Edits to a nanobody against an Actinomycetospora NTF2 family protein

The target was a nuclear transport factor 2 (NTF2) family protein from Actinomycetospora, possibly a single domain of it.

Target sequence: MSTTVTEHPNVTALLEAFAALGEGDVGPSEALMTEDFVVVNHDNGAGDRHLVEGRDAFLGFLAGWAEFFEGTWAQRPLGIFGDDDHLVMLVHETGRRGDAVFDNRAVYVIEVRDGRWIRMDTYDRDREANAAFWDQVGVSGPPR

Starting nanobody, numbered sequentially along the chain: EVQLVESGGGLVQAGGSLRLSCVASGIIDDTKVLAWYRQPPGNERDWVATIYGTHAYYADSVKGRFTVSRDNAKNTLYLQMNSLEPEDTATYYCWDFRDQIWGQGTLVTVSS

In silico complex, binder last:
């Protein structure tokens, strides 16, 4: 059975940006973010909320994250939905540091204005596994 | 164990300059991602700048006034702060992304 779905332009842009990011090219993502783009990681069970203010701050964070996982960080979109104002992405996130394996599923909610990303809220599903990973690598977890 | 030690803070008049240093006990090279954060009195810690390879990223509030750099031979990260304003008053911390550690901080006070 053939299913034809007209993808919203914002969904297409996110798919292309994420594919480029997976190849180490931040350009498409950078072009979509507003300069004052905000990222909030919500940690409702294991810690405080984590806030990154600004596109450049987030780009620096991504570089640090890639270094922390020694080049093994990977994200696999499981589903993307959206319209003019919002994008929602289900994602499987993996990475290795030494013998420790990070394996998490998350939901990203992106607020969009005129085709540009102004805010992203992330919600981790596998909080206990995440805490165990951080304990295994011997650090307190990400800053904030 | 890896340690980071900040220094160079102090009292400076508005419009003045300071250079902060962060000495690492471990190796700093072009592959490390290092950052400066600051915590104004009574407030949360804010990102200031990040350096990775030849790339440097800055918070909007400091862009054009602050420059992050590193000296790999000395295992030292620097923050050159020019045109300081009273709102730059804070304890400044360096952060090592790979090792997930903070330094102990150095206080910068900018007087009007």
């Amino acid at each position: 059975m053939s299913t034809t779905v007209t993808e919203h332009p914002n969904v297409t842009a996110l798919l292309e940006a994420f594919a480029a990011l997976g190849e180490g090219d931040v350009g498409p993502s950078e072009a979509l973010m507003t300069e004052d783009f905000v990222v909030v990681n919500h940690d409702n069970g294991a810690g405080d909320r984590h806030l990154v203010e600004g596109r450049d701050a987030f780009l620096g964070f991504l570089a640090g994250w890639a270094e922390f996982f020694e080049g093994t960080w990977a994200q696999r979109p499981l589903g993307i939905f959206g319209d003019d104002d919002h994008l929602v992405m289900l994602v499987h996130e993996t990475g290795r540091r030494g013998d420790a394996v990070f394996d998490n599923r998350a939901v990203y909610v992106i607020e969009v204005r005129d085709g540009r990303w102004i805010r992203m809220d992330t919600y981790d599903r596998d909080r206990e596994a995440n805490a165990a990973f951080w304990d295994q690598v011997g650090v307190s977890g990400p800053p904030r | 164990e890896v340690q980071l030690v900040e220094s160079g803070g102090g009292l400076v008049q508005a419009g003045g300059s300071l250079r902060l240093s962060c000495v690492a006990s471990g190796i700093i090279d072009d592959t490390k991602v290092l950052a400066w954060y600051r915590q104004p009195p009574g407030n949360e810690r804010d990102w200031v700048a990040t350096i990775y390879g030849t790339h440097a990223y800055y918070a909007d509030s400091v862009k054009g006034r602050f420059t992050v750099s590193r000296d790999n031979a000395k295992n030292t990260l620097y923050l050159q702060m020019n045109s300081l304003e009273p709102e730059d008053t804070a304890t400044y911390y360096c952060w090592d992304f790979r090792d997930q550690i903070w330094g102990q901080g150095t206080l910068v006070t900018v007087s009007s």

Nothing was measured in a laboratory: every structure and outcome below is a computed prediction.

Round 1. The starting design served as the baseline, and the edit was F97→R in the binder's CDR3. F97 had rested against G64, in a target helix. The variant's predicted grip on the target loosened, and the edit was dropped. No reliable pose emerged. Glycine leaves a helix surface open to a flat ring, and a flexible, charged arginine was probably a poor substitute.

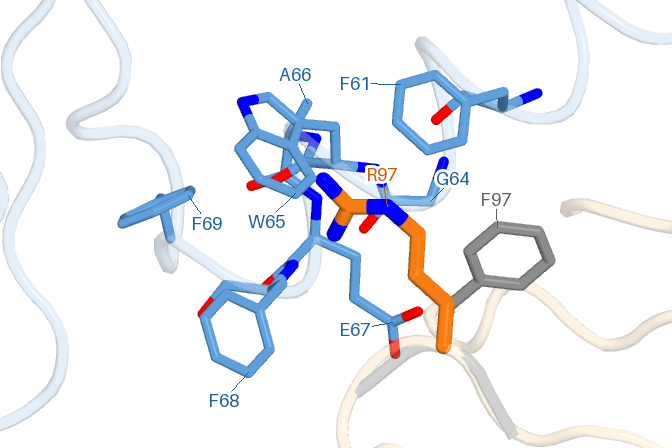
F97→R overlaid on the baseline pose near target F61, G64, W65 and F68, with the old side chain gray, the new one orange and target residues blue. Each close-up shows one of several predicted models, with close polar atoms joined by dashes; some don't hold up in repeat predictions, and the text doesn't count them.

Round 2. The edit F97→L replaced the same ring over target G64 with a branched aliphatic side chain. Predicted binding went down, and F97 stayed. The pose was again uncertain. Since leucine is also nonpolar, the two results suggested that the ring's size or flatness mattered as well as its hydrophobicity.

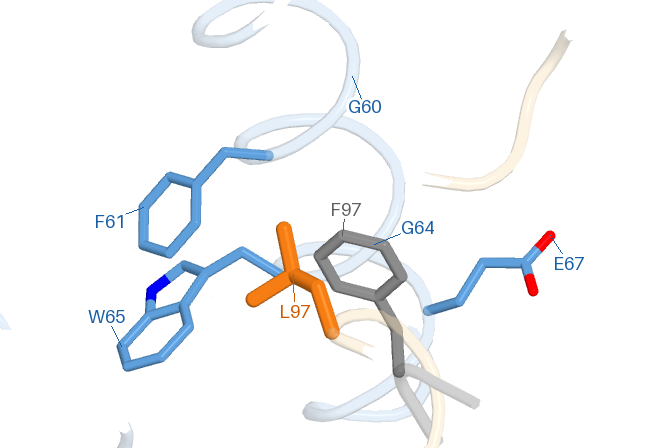
F97→L with target G60, F61, G64, W65 and E67.

Round 3. Three edits were combined: T50→A in CDR2, and F97→Y and R98→G in CDR3. T50 had touched target G60, and F97 target G64. R98 had lain against target E67 and E70, forming a salt bridge with E70 and a backbone hydrogen bond to target R97. The model indicated a weaker interface, and none of the edits was kept. The variant could not be placed with confidence. Losing the arginine beside two glutamates was a plausible cost, but the three effects could not be separated.

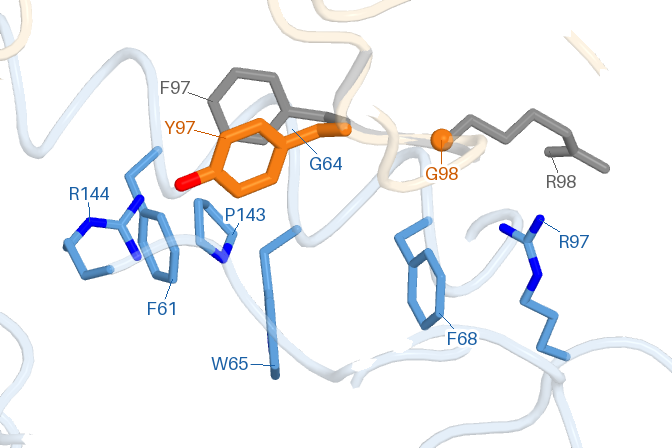
F97→Y and R98→G overlaid on the baseline pose near target G64, F68, R97 and P143.

Round 4. Y58→R in CDR2 was paired with R98→N. Y58 had only grazed target D56, whereas R98 had engaged target E67, E70 and R97. With these edits, the binder was expected to bind worse, and the baseline stood. No dependable pose was obtained. Asparagine lacks arginine's reach and charge, which may have mattered, although Y58→R could also have contributed.

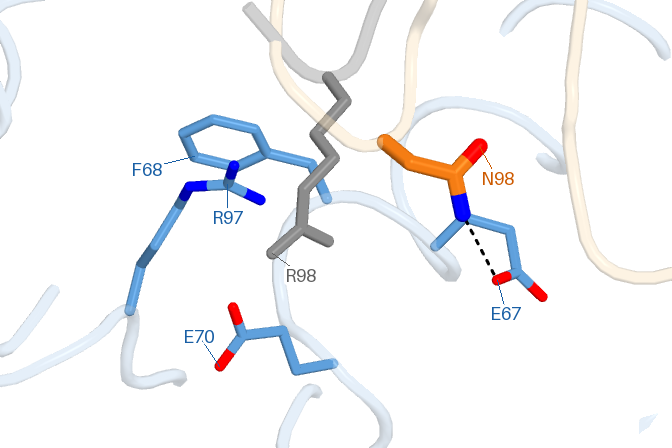
R98→N with target E67, F68, E70 and R97.

Round 5. The edit was Q100→F in CDR3, where the glutamine had contacted target F68 and the loop residue V139. The modelled grip neither tightened nor loosened appreciably, and Q100 was retained. A ring might have been expected to suit these nonpolar neighbors, but the pose was too uncertain to show why it brought no gain.

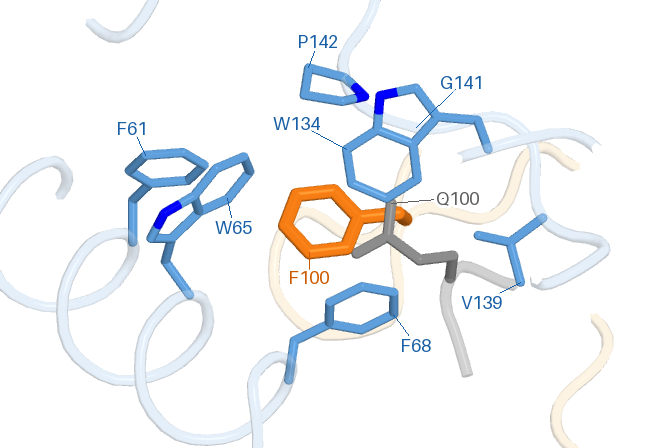
Q100→F with target F68, W134, V139, G141 and P142.

Round 6. Two CDR2 edits were made, T50→Y and Y52→N. T50 had sat against target G60, and Y52 against A63 on the same helix. Computed binding went down, and both edits were discarded. The model did not settle on a pose. A bulky tyrosine may have crowded the helix, or asparagine may have covered the alanine poorly; neither edit was tested alone.

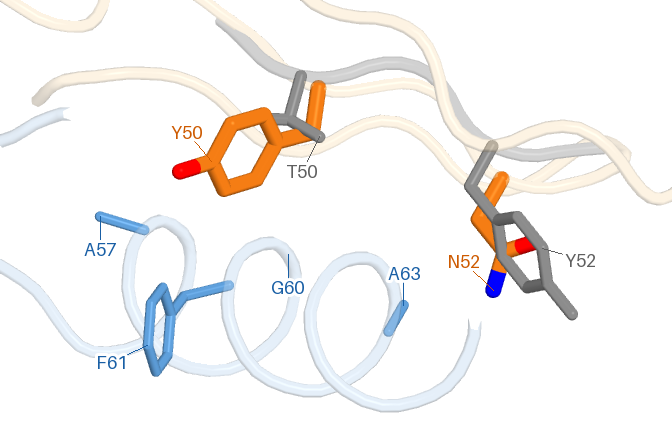
T50→Y and Y52→N with target A57, G60, F61 and A63.

Round 7. Y52→F was combined with D99→R in CDR3. Y52 had contacted target A63, and D99 had formed a salt bridge with R97 on a target strand. The model indicated a stronger interface, and this variant became the baseline.

F52 kept the contact with target A63, while R99 only brushed target R97. Binder F97 gained contacts with target E67 and P143, and framework Y37 formed a hydrogen bond to the backbone of target P143. Binder V33 lost its contact with target G64 and its backbone hydrogen bond to E67, and binder R98 lost its salt bridge with target E70. A small shift in seating may have outweighed the lost salt bridges, but neither edit could be credited individually.

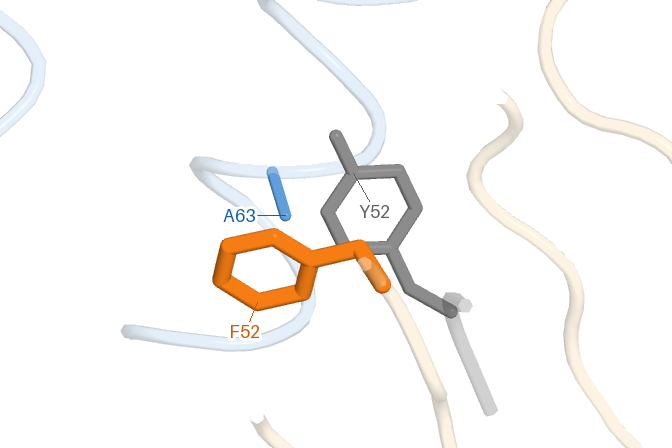
Y52→F with target A63.

Round 8. The edit was A56→T, at a CDR2 position with no consistent target contact. The variant was expected to bind about as well as the baseline and was not adopted. T56 grazed target D56, and binder Y58 gained a backbone hydrogen bond to that aspartate. These additions at the edge of the interface apparently counted for little.

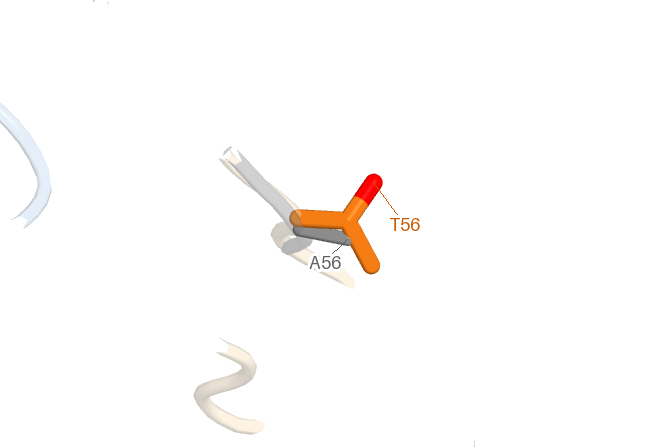
A56→T, with no target residue close enough to be drawn.

Round 9. The edit H55→R altered the neighboring CDR2 residue, which also lacked a consistent target contact. The predicted grip tightened, and R55 entered the baseline. The arginine just reached V26, in a target helix. Its length, or its positive charge near an acidic target, may have helped, but so light a contact did not fully explain the gain.

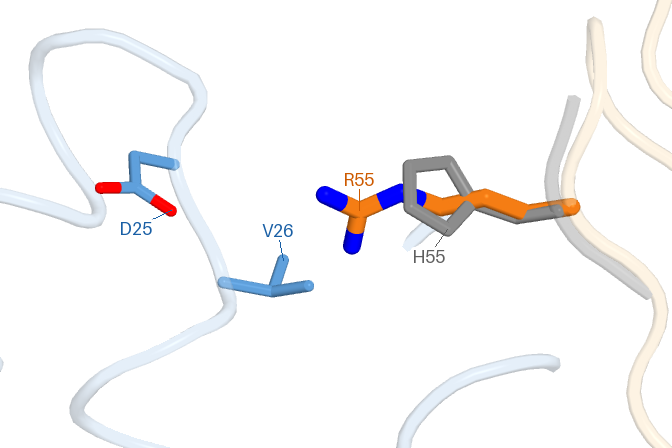
H55→R with target D25 and V26.

Round 10. The edits were F52→Y, Y58→A and R98→H. F52 had contacted target A63, and Y58 had skimmed target D56. In this baseline, R98 lay against target E67 and E70, with a salt bridge to E67 and hydrogen bonds to its backbone, plus a backbone hydrogen bond to target R97. Predicted binding fell sharply, and the baseline was unchanged. No trustworthy pose remained. Histidine is shorter and mostly uncharged, so it probably could not reproduce the arginine's network. However, as in rounds 3 and 4, R98 was replaced alongside other residues and could not be blamed alone.

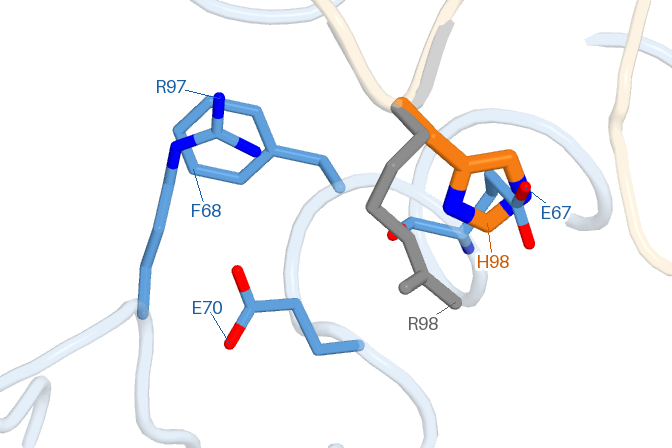
R98→H overlaid on the baseline pose near target E67, F68, E70 and R97.

Round 11. The edit Y58→W enlarged the ring that had lightly touched target D56. The model left the interface about as strong as before, and Y58 was kept. Tryptophan made the same marginal contact, suggesting that the extra ring surface had little to cover.

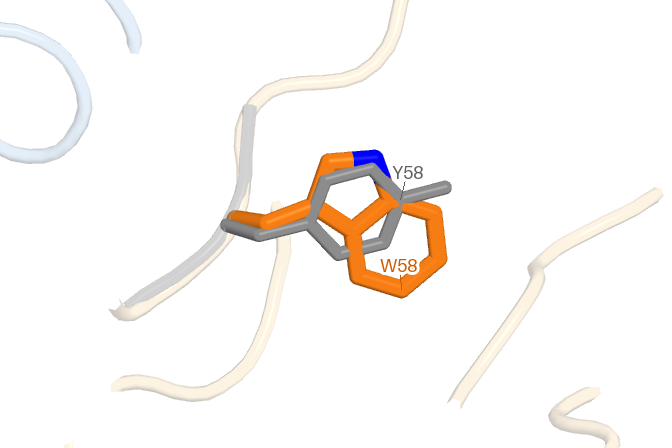
Y58→W, with no target residue close enough to be drawn.

Round 12. The edit was V33→A in CDR1, where the valine had contacted target A63 and E67. With this edit, the binder was expected to bind far better, and the variant became the baseline. A33 kept both contacts and restored the backbone hydrogen bond to target E67. Binder T31 now also touched E67, and binder K32 formed another backbone hydrogen bond to it. Removing valine's branches probably let CDR1 settle closer to the helix, where its main chain could engage the glutamate.

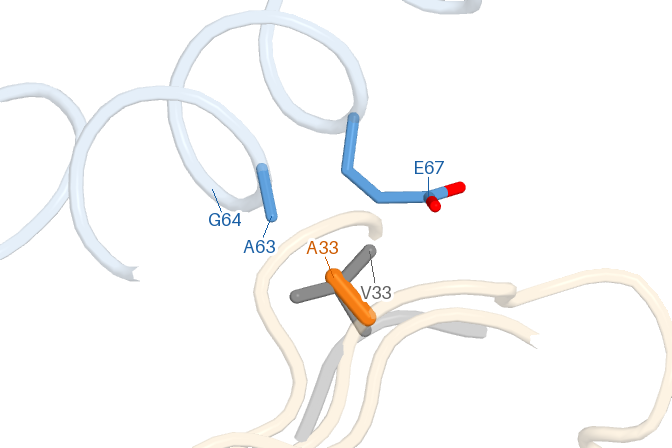
V33→A with target A63, G64 and E67.

Round 13. The edits were D29→S in CDR1, A56→T and Q100→E. D29 had made no consistent target contact, A56 had by then grazed target D56, and Q100 had contacted target F68, V139 and G141. The modelled grip tightened, and all three edits were carried forward. S29 made no lasting contact, and T56 remained marginal. E100 kept the glutamine's contacts and added a hydrogen bond to the backbone of target G141. That bond was a plausible source of the gain, since carboxylates accept hydrogen bonds well from backbone amides, but no variant isolated it.

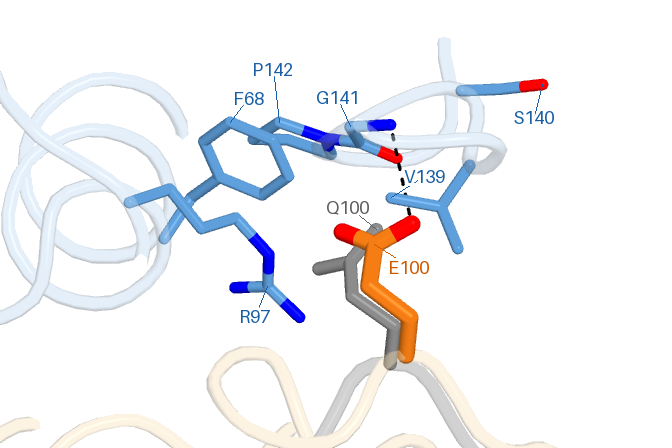
Q100→E with target F68, R97, V139, G141 and P142.

Round 14. The edit F52→H placed a smaller, more polar ring where phenylalanine had met target A63. Computed binding stayed about level, and F52 was retained. H52 made the same contact, suggesting that either ring could cover this small methyl group.

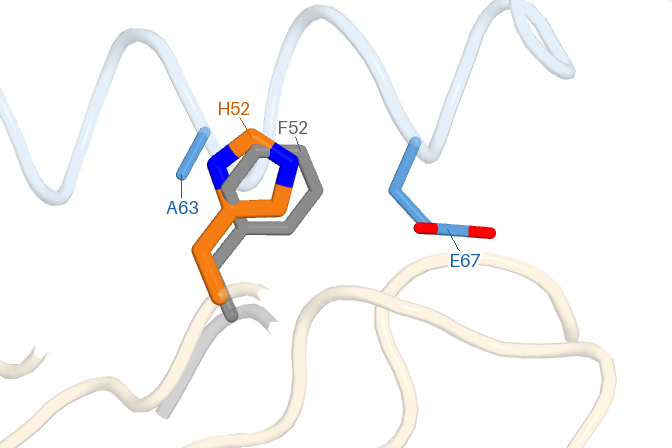
F52→H with target A63 and E67.

Round 15. The edit E100→D shortened the side chain that had contacted target F68, V139 and G141 and hydrogen-bonded to the G141 backbone. The model indicated a much weaker interface, and E100 stayed. D100 touched only target V139, and binder R98 lost its hydrogen bond to the backbone of target E67. Because the charge was unchanged, reach was the likely cause: one methylene fewer appeared to leave the gap between target F68 and G141 unbridged.

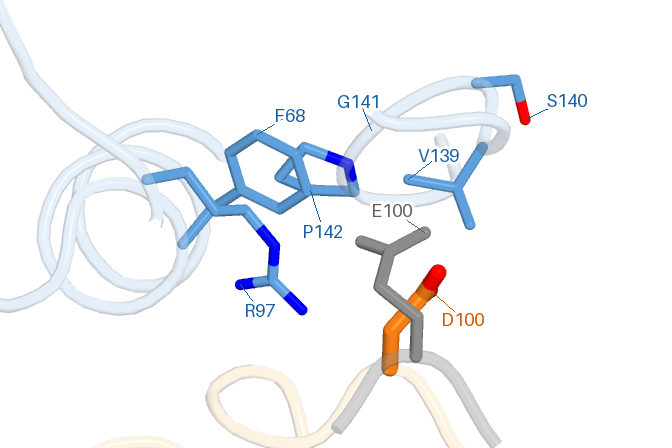
E100→D with target F68, R97, V139, G141 and P142.

The best design overall came from round 13 and carried D29→S, V33→A, Y52→F, H55→R, A56→T, D99→R and Q100→E. It was predicted to bind far better than the starting nanobody, with a confidently modelled interface.

Final sequence: EVQLVESGGGLVQAGGSLRLSCVASGIISDTKALAWYRQPPGNERDWVATIFGTRTYYADSVKGRFTVSRDNAKNTLYLQMNSLEPEDTATYYCWDFRREIWGQGTLVTVSS

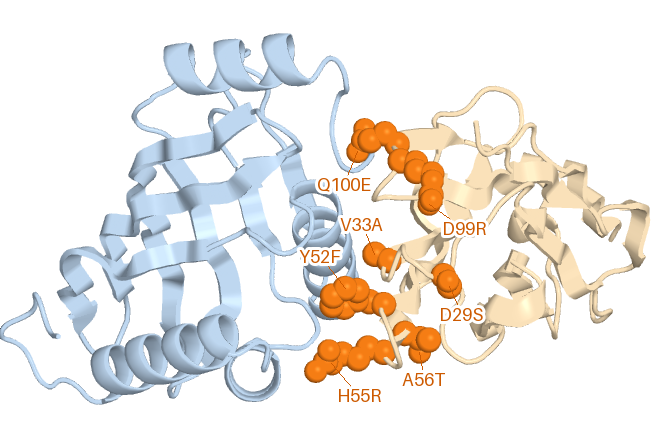
The final complex, with the target pale blue, the binder pale orange and side chains that differ from the start shown as orange spheres.

Overall, the predictions favored a binder that lay closely along the target helix from D56 to F68 and also held the loop from V139 to P143. Target E67 was the focus of the polar contacts. It was best served by a small alanine at binder position 33, backbone hydrogen bonds from positions 32 and 33, and a salt bridge from R98. The helix's small residues were covered by binder W47 at target A57, T50 and Y57 at G60, a phenylalanine or histidine ring at position 52 over A63, and F97 at G64. Binder K63 paired with target D56, and arginine was preferred to histidine at binder position 55, near target V26. At the target loop, binder Y37, W95, F97 and W102 gathered around P143, while a glutamate at position 100 reached G141.

The predictions argued against arginine or leucine at binder position 97, the bulkier valine at 33 and the shorter aspartate at 100. Every variant lacking R98 also fared worse, though always with other edits present. Extra bulk alone at binder positions 56, 58 or 100 offered no predicted benefit.